Biochemist: The target is a PRD domain-containing protein from Erysipelotrichaceae: MIYYINVFNIQNIVYCINEEGIMKPLLLERLDILHSAKLIDEEVIAFCNKVVNYFFEQSSEWPQENMEIFITHLAMAASRSKKGEVENSVDAAIIASLKQESVYDEAKGILDSILRLTMIEFPKPEIDLLLIHICNMCKIKKGEFK

The starting antibody Fv, numbered sequentially along each chain, is: VH: QVQLKESGPGLVAPSQSLSITCTVSGFSLTSNSVNWVRQPPGKGLEWLGMIYADGSTSYNSALKSRLSISKDNSKSQVFLKMNSLHTDDTARYYCARELDTALDYWGQGTTLTVSS VL: DIQMTQSPASLSASVGETVTITCRASGNIYKDIAWYQQKQGKSPQLLVYYAKKLADGVPSRFSGSGSGTQYSLKINSLQPEDFGSYYCQHSSSRPYTFGGGTKLEIK

The predicted pose of the binder on its target:
Amino acid sequence: MIYYINVFNIQNIVYCINEEGIMKPLLLERLDILHSAKLIDEEVIAFCNKVVNYFFEQSSEWPQENMEIFITHLAMAASRSKKGEVENSVDAAIIASLKQESVYDEAKGILDSILRLTMIEFPKPEIDLLLIHICNMCKIKKGEFK
Amino acid sequence: QVQLKESGPGLVAPSQSLSITCTVSGFSLTSNSVNWVRQPPGKGLEWLGMIYADGSTSYNSALKSRLSISKDNSKSQVFLKMNSLHTDDTARYYCARELDTALDYWGQGTTLTVSS
Amino acid sequence: DIQMTQSPASLSASVGETVTITCRASGNIYKDIAWYQQKQGKSPQLLVYYAKKLADGVPSRFSGSGSGTQYSLKINSLQPEDFGSYYCQHSSSRPYTFGGGTKLEIK
């Protein structure tokens, strides 16, 4: 009984979150928290706000949870890149596998478009991680993980 | 170089359906969203809905049961359809490109008169 | 849905005066607001987006400001070509909504 009640309540919260117009404010609130905590600066939050707008122009069907994870990762990756911090390289086999995905061209186009919104130079490991996230979101949007 | 142009029937009877075509040039519908906005004579602007780059849509809540937006990417055309027309649907209808969530280029608009 | 309350509905001013038009949103719109100018018989034209960024070719006498739920468009030193109607529009959530408009007339 308690399990069913909790699952039902979680589903109701997801429906409210996934309504049109609620998703963007949640992303912007998350970015404001990072900025207030001084984890990202004015340049990074301005870039991320542009990226949020870009995604909202591309589709109404982005998965909320994955978008929250991606935007948080992007903000922190931009902050690291500005500091010259380097992440571990992504396995070349993983990147080669991504190029075989049916969504690869779409995901690469999105990545190129969002990187044009900033002068911040991302090192290749960060670019590769961003691509992995975008590919995953594109698959979910297309229903390939249903 | 970015251009949008609306074309529609001009005059339609009540209870009939509206179909307006927005033909675009200077940008790609696979990369950009397009919005529809109307303006009744002497009144303000009303957002009708939009079609996203991926072909998904969002609509004005009060009108969504009567609206349908679709597109043909290869023809650079966006289509607005509205059913069950009322005289209150008399307005100038615009399509507009969206960039950075602002409507940066607008068509000239086309006038629809709903009259018997 | 977010409602946009725009004021004043009409405004008379002389060339050279400074005017301010305001919009109040029914909830936080995180600076996702644009301002449009519409001259009689013409399509709307984008003036300001993201609360304060001027669109290309817009004169610097136009400025936007605000945060949260309160936003303003200021027009310094009015010119004859500035008379017409002005609209705010939020884009923080779907559906998008416009303010009721402000008609700016020559005094």

Structural biologist: Every structure and outcome here is a computed prediction, not a measurement.

Biochemist: Would heavy S31A/light S92V/light Y96W be considered affinity-maturing?

Structural biologist: Yes, predicted affinity improves, making this the running best. Heavy position 31 keeps its backbone hydrogen bond to target Gln58, and neither side chain at light 96 makes steady contact. Light Val92 grazes target Lys24 and Pro25, as serine does, but also reaches Leu28, which may suit its hydrophobic side chain. Light Tyr30 gains a hydrogen bond to target Glu29. No single change can take the credit.

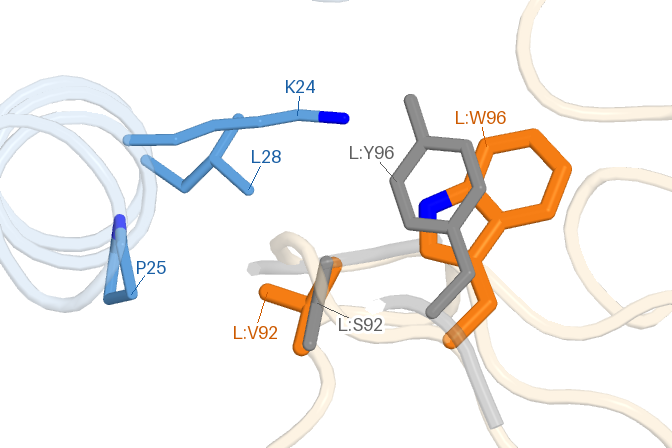
Light S92V and Y96W with target Lys24, Pro25 and Leu28, showing old side chains in gray, new ones in orange and target residues in blue. In every panel, a dashed line is a polar contact in that particular model; the text counts only contacts that most of the models share.

Biochemist: Does heavy Y52F strengthen the hold on the target?

Structural biologist: No, predicted binding weakens. Both rings lie against the target from Phe56 through Ser60, so the contacts explain little. The missing hydroxyl may suit this largely polar stretch, so tyrosine stays.

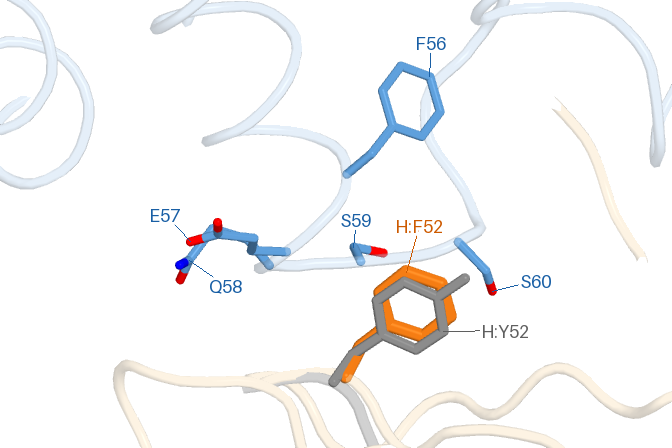
Heavy Y52F with target residues Phe56 through Ser60.

Biochemist: Is light S93P a help, a hindrance or neither?

Structural biologist: A major hindrance, by prediction. The serine rests against target Pro25, while the proline variant cannot be placed reliably. Proline restricts the backbone and lacks an amide hydrogen, so it may distort CDR-L3.

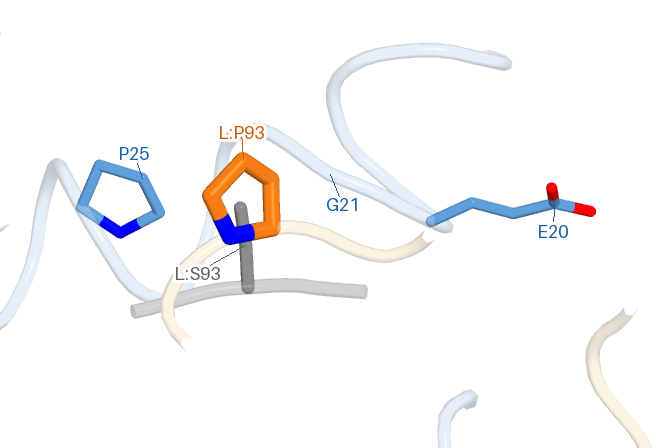
Light S93P with target Glu20, Gly21 and Pro25.

Biochemist: Briefly: heavy D54Y/heavy D100N/light V92E and binding?

Structural biologist: They severely impair predicted binding, leaving no trustworthy arrangement. In the running best, heavy Asp54 hydrogen-bonds to target Gln58 and Ser59 and forms a salt bridge with Lys141, which tyrosine cannot do. Heavy Asp100 bonds to target Asn53 and Glu57, and light Val92 sits by target Pro25 and Leu28, an awkward spot for a charge. Any of these changes could be responsible.

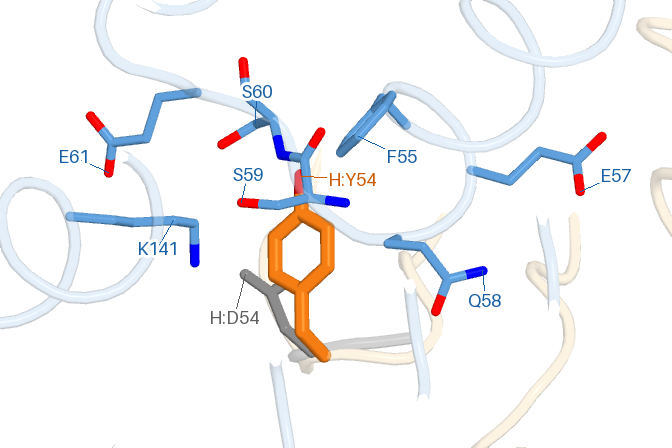
Heavy D54Y laid onto the earlier pose, with target Gln58, Ser59, Glu61 and Lys141.

Biochemist: In what direction, if any, would heavy S56E move binding?

Structural biologist: Steeply downward in the prediction, with no dependable placement. The serine hydrogen-bonds to both the backbone and side chain of target Ser60. Glutamate probably fits that spot poorly and brings negative charge near target Glu61.

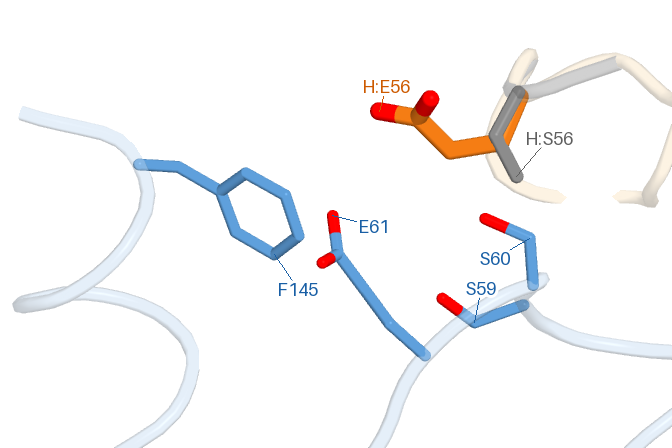
Heavy S56E laid onto the earlier pose, with target Ser59, Ser60, Glu61 and Phe145.

Biochemist: Would heavy Y52H/E98M count as affinity-maturing?

Structural biologist: Yes, modelled affinity rises, and this becomes the running best. Heavy His52 keeps most of tyrosine's contacts and adds a hydrogen bond to the backbone of target Phe56. Heavy Met98 lies against target Glu57, as glutamate does, but without pairing like charges. Heavy Ser33 also meets that glutamate now. Both changes make chemical sense, though their contributions cannot be separated.

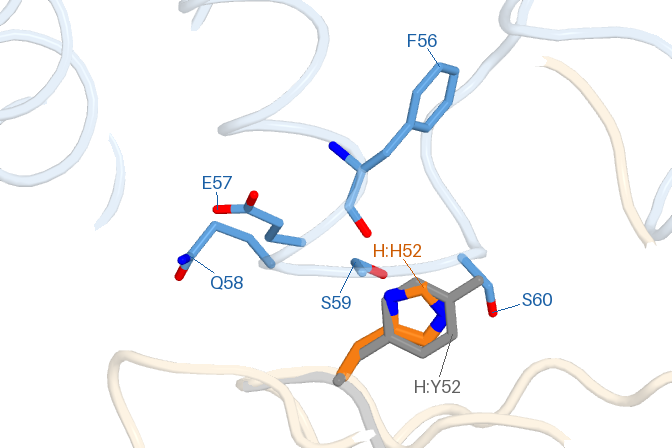
Heavy Y52H with target residues Phe56 through Ser60.

Biochemist: Does heavy T101G tighten the antibody's grip?

Structural biologist: Yes, predicted binding strengthens, so glycine joins the running best. Threonine only brushes target Lys24, Asn53 and Glu57, whereas glycine makes a backbone hydrogen bond to Glu57. Removing the side chain plausibly lets CDR-H3 settle closer. Elsewhere, light Lys31 gains a salt bridge with target Glu42, and light Arg94 bonds to the backbone of target Ile22.

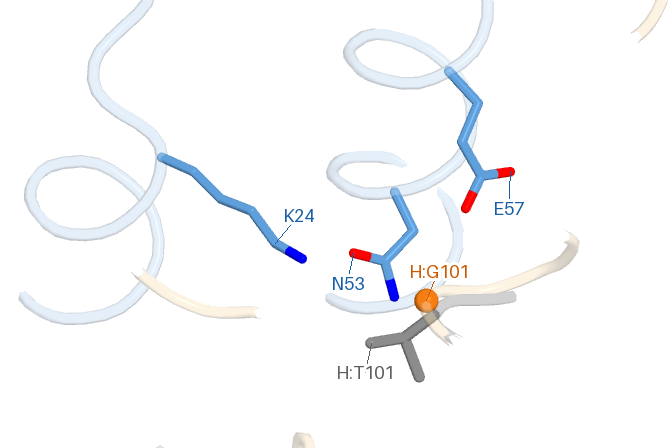
Heavy T101G with target Lys24, Asn53 and Glu57.

Biochemist: What is your verdict on heavy S56D/heavy M98D/light D32L?

Structural biologist: A large predicted hindrance, and the complex becomes uncertain. Heavy Ser56, which bonds to target Ser60, turns acidic beside Glu61. Heavy 98 returns negative charge to the vicinity of target Glu57. Leucine cannot keep light Asp32's salt bridge with target Lys24. Each is a plausible cost, but none is isolated.

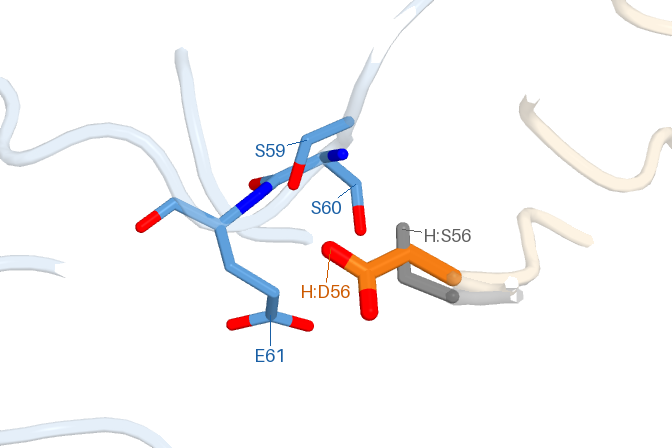
Heavy S56D laid onto the earlier pose, with target Ser59, Ser60 and Glu61.

Biochemist: In short, what does heavy A53E/L99Q do to binding?

Structural biologist: It greatly impairs modelled binding. Heavy 53 keeps its backbone bonds to target Glu57 and Gln58, but now also presses against Glu57, perhaps unfavorably given its size and charge. Heavy 99 only skims that residue either way. The antibody shifts, and contacts from heavy Ala31, Ser33 and Met50 disappear. Either change may contribute.

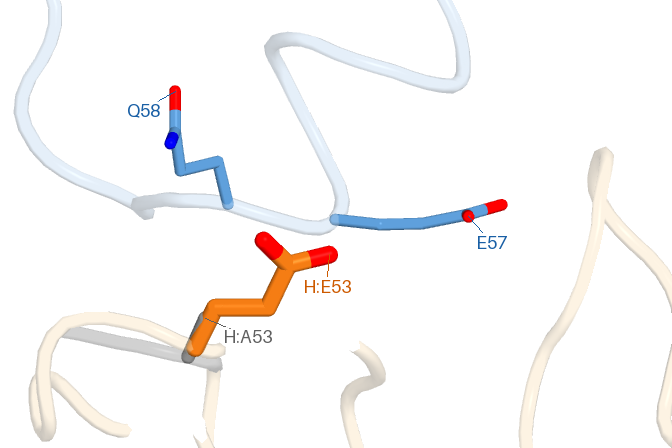
Heavy A53E with target Glu57 and Gln58.

Biochemist: Which way would heavy S58G/light N28F/light Y30R move binding?

Structural biologist: Far downward, as computed. Heavy 58 loses its faint contact with target Phe56 and Ser60, and light 28 its faint contact with target Asp32. Light Arg30 forms a salt bridge with target Asp32 but gives up tyrosine's contacts with Leu28 and Glu29. The antibody shifts, and heavy Met50 and His52 stop nestling against target Phe56. The new salt bridge apparently cannot offset the losses.

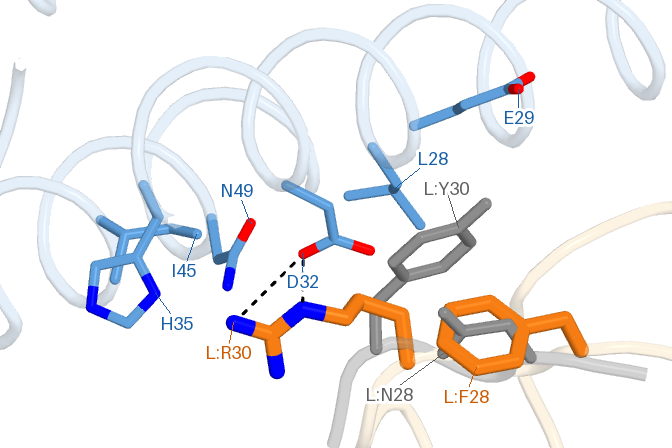
Light Y30R and N28F with target Leu28, Glu29 and Asp32.

Biochemist: Would light Y30R alone mature affinity?

Structural biologist: No, predicted affinity erodes badly, and no convincing binding mode emerges. This change is therefore enough to do harm. Tyrosine's broad ring covers target Leu28, Glu29 and Asp32, and that fit seems to matter more than matching their negative charge.

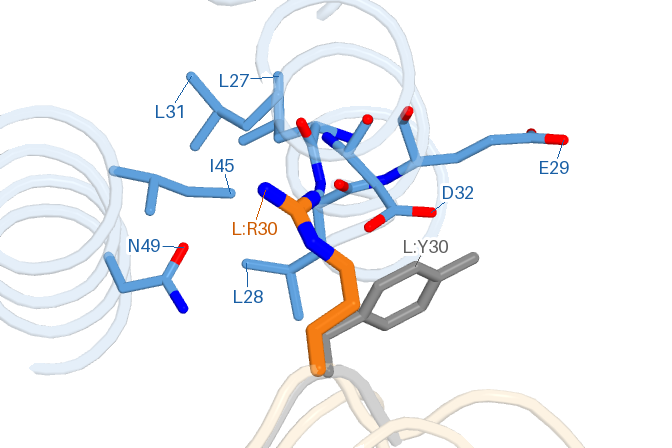
Light Y30R laid onto the earlier pose, with target Leu28, Glu29 and Asp32.

Biochemist: Does heavy G101K strengthen binding?

Structural biologist: No, it is predicted to be much weaker, with no reliable placement. Lysine might seem a natural partner for target Glu57, but glycine bonds to that residue through its backbone. Since glycine also beats threonine, there is probably little room here, and nearby target Lys24 may repel a positive charge.

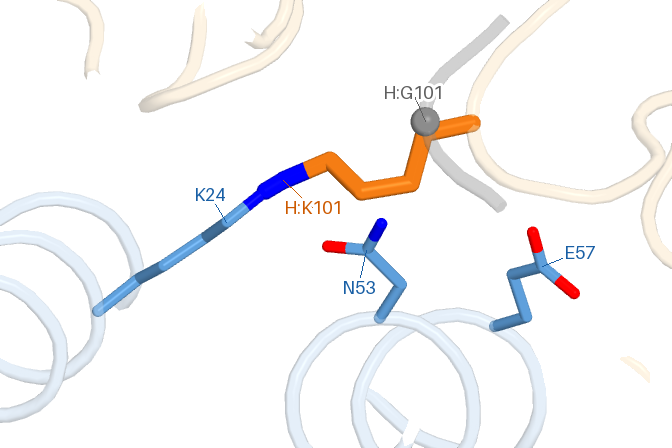
Heavy G101K laid onto the earlier pose, with target Lys24, Asn53 and Glu57.

Biochemist: Does light S91A help or hinder?

Structural biologist: Neither, really, in the prediction. The hydrogen bond to target Lys24 comes from the backbone and survives, so the hydroxyl looks dispensable. Heavy Asp100 gains a backbone bond to target Asn53 without evident benefit. The running best keeps serine.

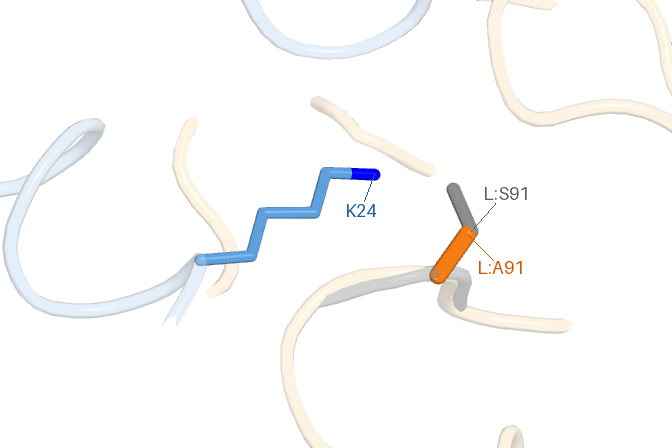
Light S91A with target Lys24.

Biochemist: Briefly: heavy A53F and binding?

Structural biologist: It impairs predicted binding. The backbone bonds to target Glu57 and Gln58 persist, and the ring adds contact with Tyr54 and Glu57. However, heavy Ala31 loses its bond to target Gln58, while heavy Ser33 and Ser56 lose contact with target Glu57 and Glu61, respectively. The extra bulk seems to unseat its neighbors.

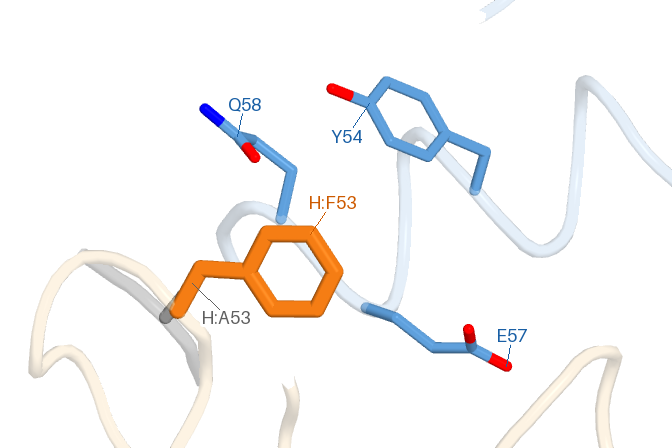
Heavy A53F with target Tyr54, Glu57 and Gln58.

Biochemist: Would light S93L move binding in either direction?

Structural biologist: No, predicted binding stays about level. Serine now just grazes target Pro25, while leucine lies against Tyr15, Glu19 and Pro25. However, light Arg94 loses its bond to the backbone of target Ile22, so gain and loss may cancel. Serine stays.

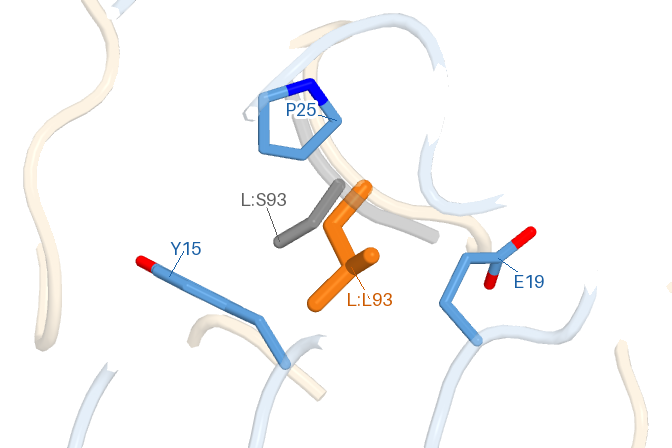
Light S93L with target Tyr15, Glu19 and Pro25.

Biochemist: Which design is best overall?

Structural biologist: The one carrying heavy S31A/Y52H/E98M/T101G and light S92V/Y96W. It is predicted to bind far better than the start, with a confidently modelled interface. Its sequence is: VH: QVQLKESGPGLVAPSQSLSITCTVSGFSLTANSVNWVRQPPGKGLEWLGMIHADGSTSYNSALKSRLSISKDNSKSQVFLKMNSLHTDDTARYYCARMLDGALDYWGQGTTLTVSS VL: DIQMTQSPASLSASVGETVTITCRASGNIYKDIAWYQQKQGKSPQLLVYYAKKLADGVPSRFSGSGSGTQYSLKINSLQPEDFGSYYCQHSVSRPWTFGGGTKLEIK

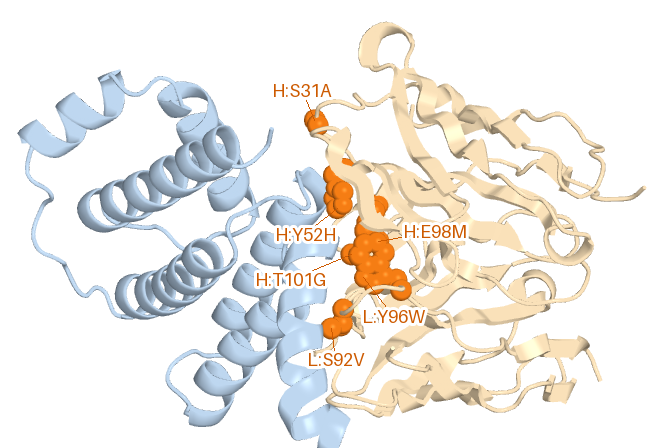
The final complex, with the target pale blue, the binder pale orange and side chains that differ from the start as orange spheres.

Biochemist: So what does this target want from a binder?

Structural biologist: The predictions favor a close fit along target Phe56 through Glu61, with several hydrogen bonds made by backbone. On the heavy chain, that means a polar ring at 52, small Ala53, Ser56 bonding to target Ser60, and glycine at 101. The best design also has uncharged Met98 beside target Glu57, Asp54 paired with target Lys141, and Asp100 bonding to target Asn53, though none of these is tested alone.

On the light chain, the predictions favor aromatic Tyr30 against target Leu28, Glu29 and Asp32. Light Lys31 and Asp32 supply salt bridges to target Glu42 and Lys24, respectively, while hydrophobic light Val92 meets target Pro25 and Leu28, and light Trp96 ends up against target Phe56. Light 91 tolerates alanine, and light 93 leucine.

They disfavor acidic side chains facing target Glu57 or Glu61, bulk at heavy 53 or 101, proline at light 93, and trading the ring at light 30 for arginine.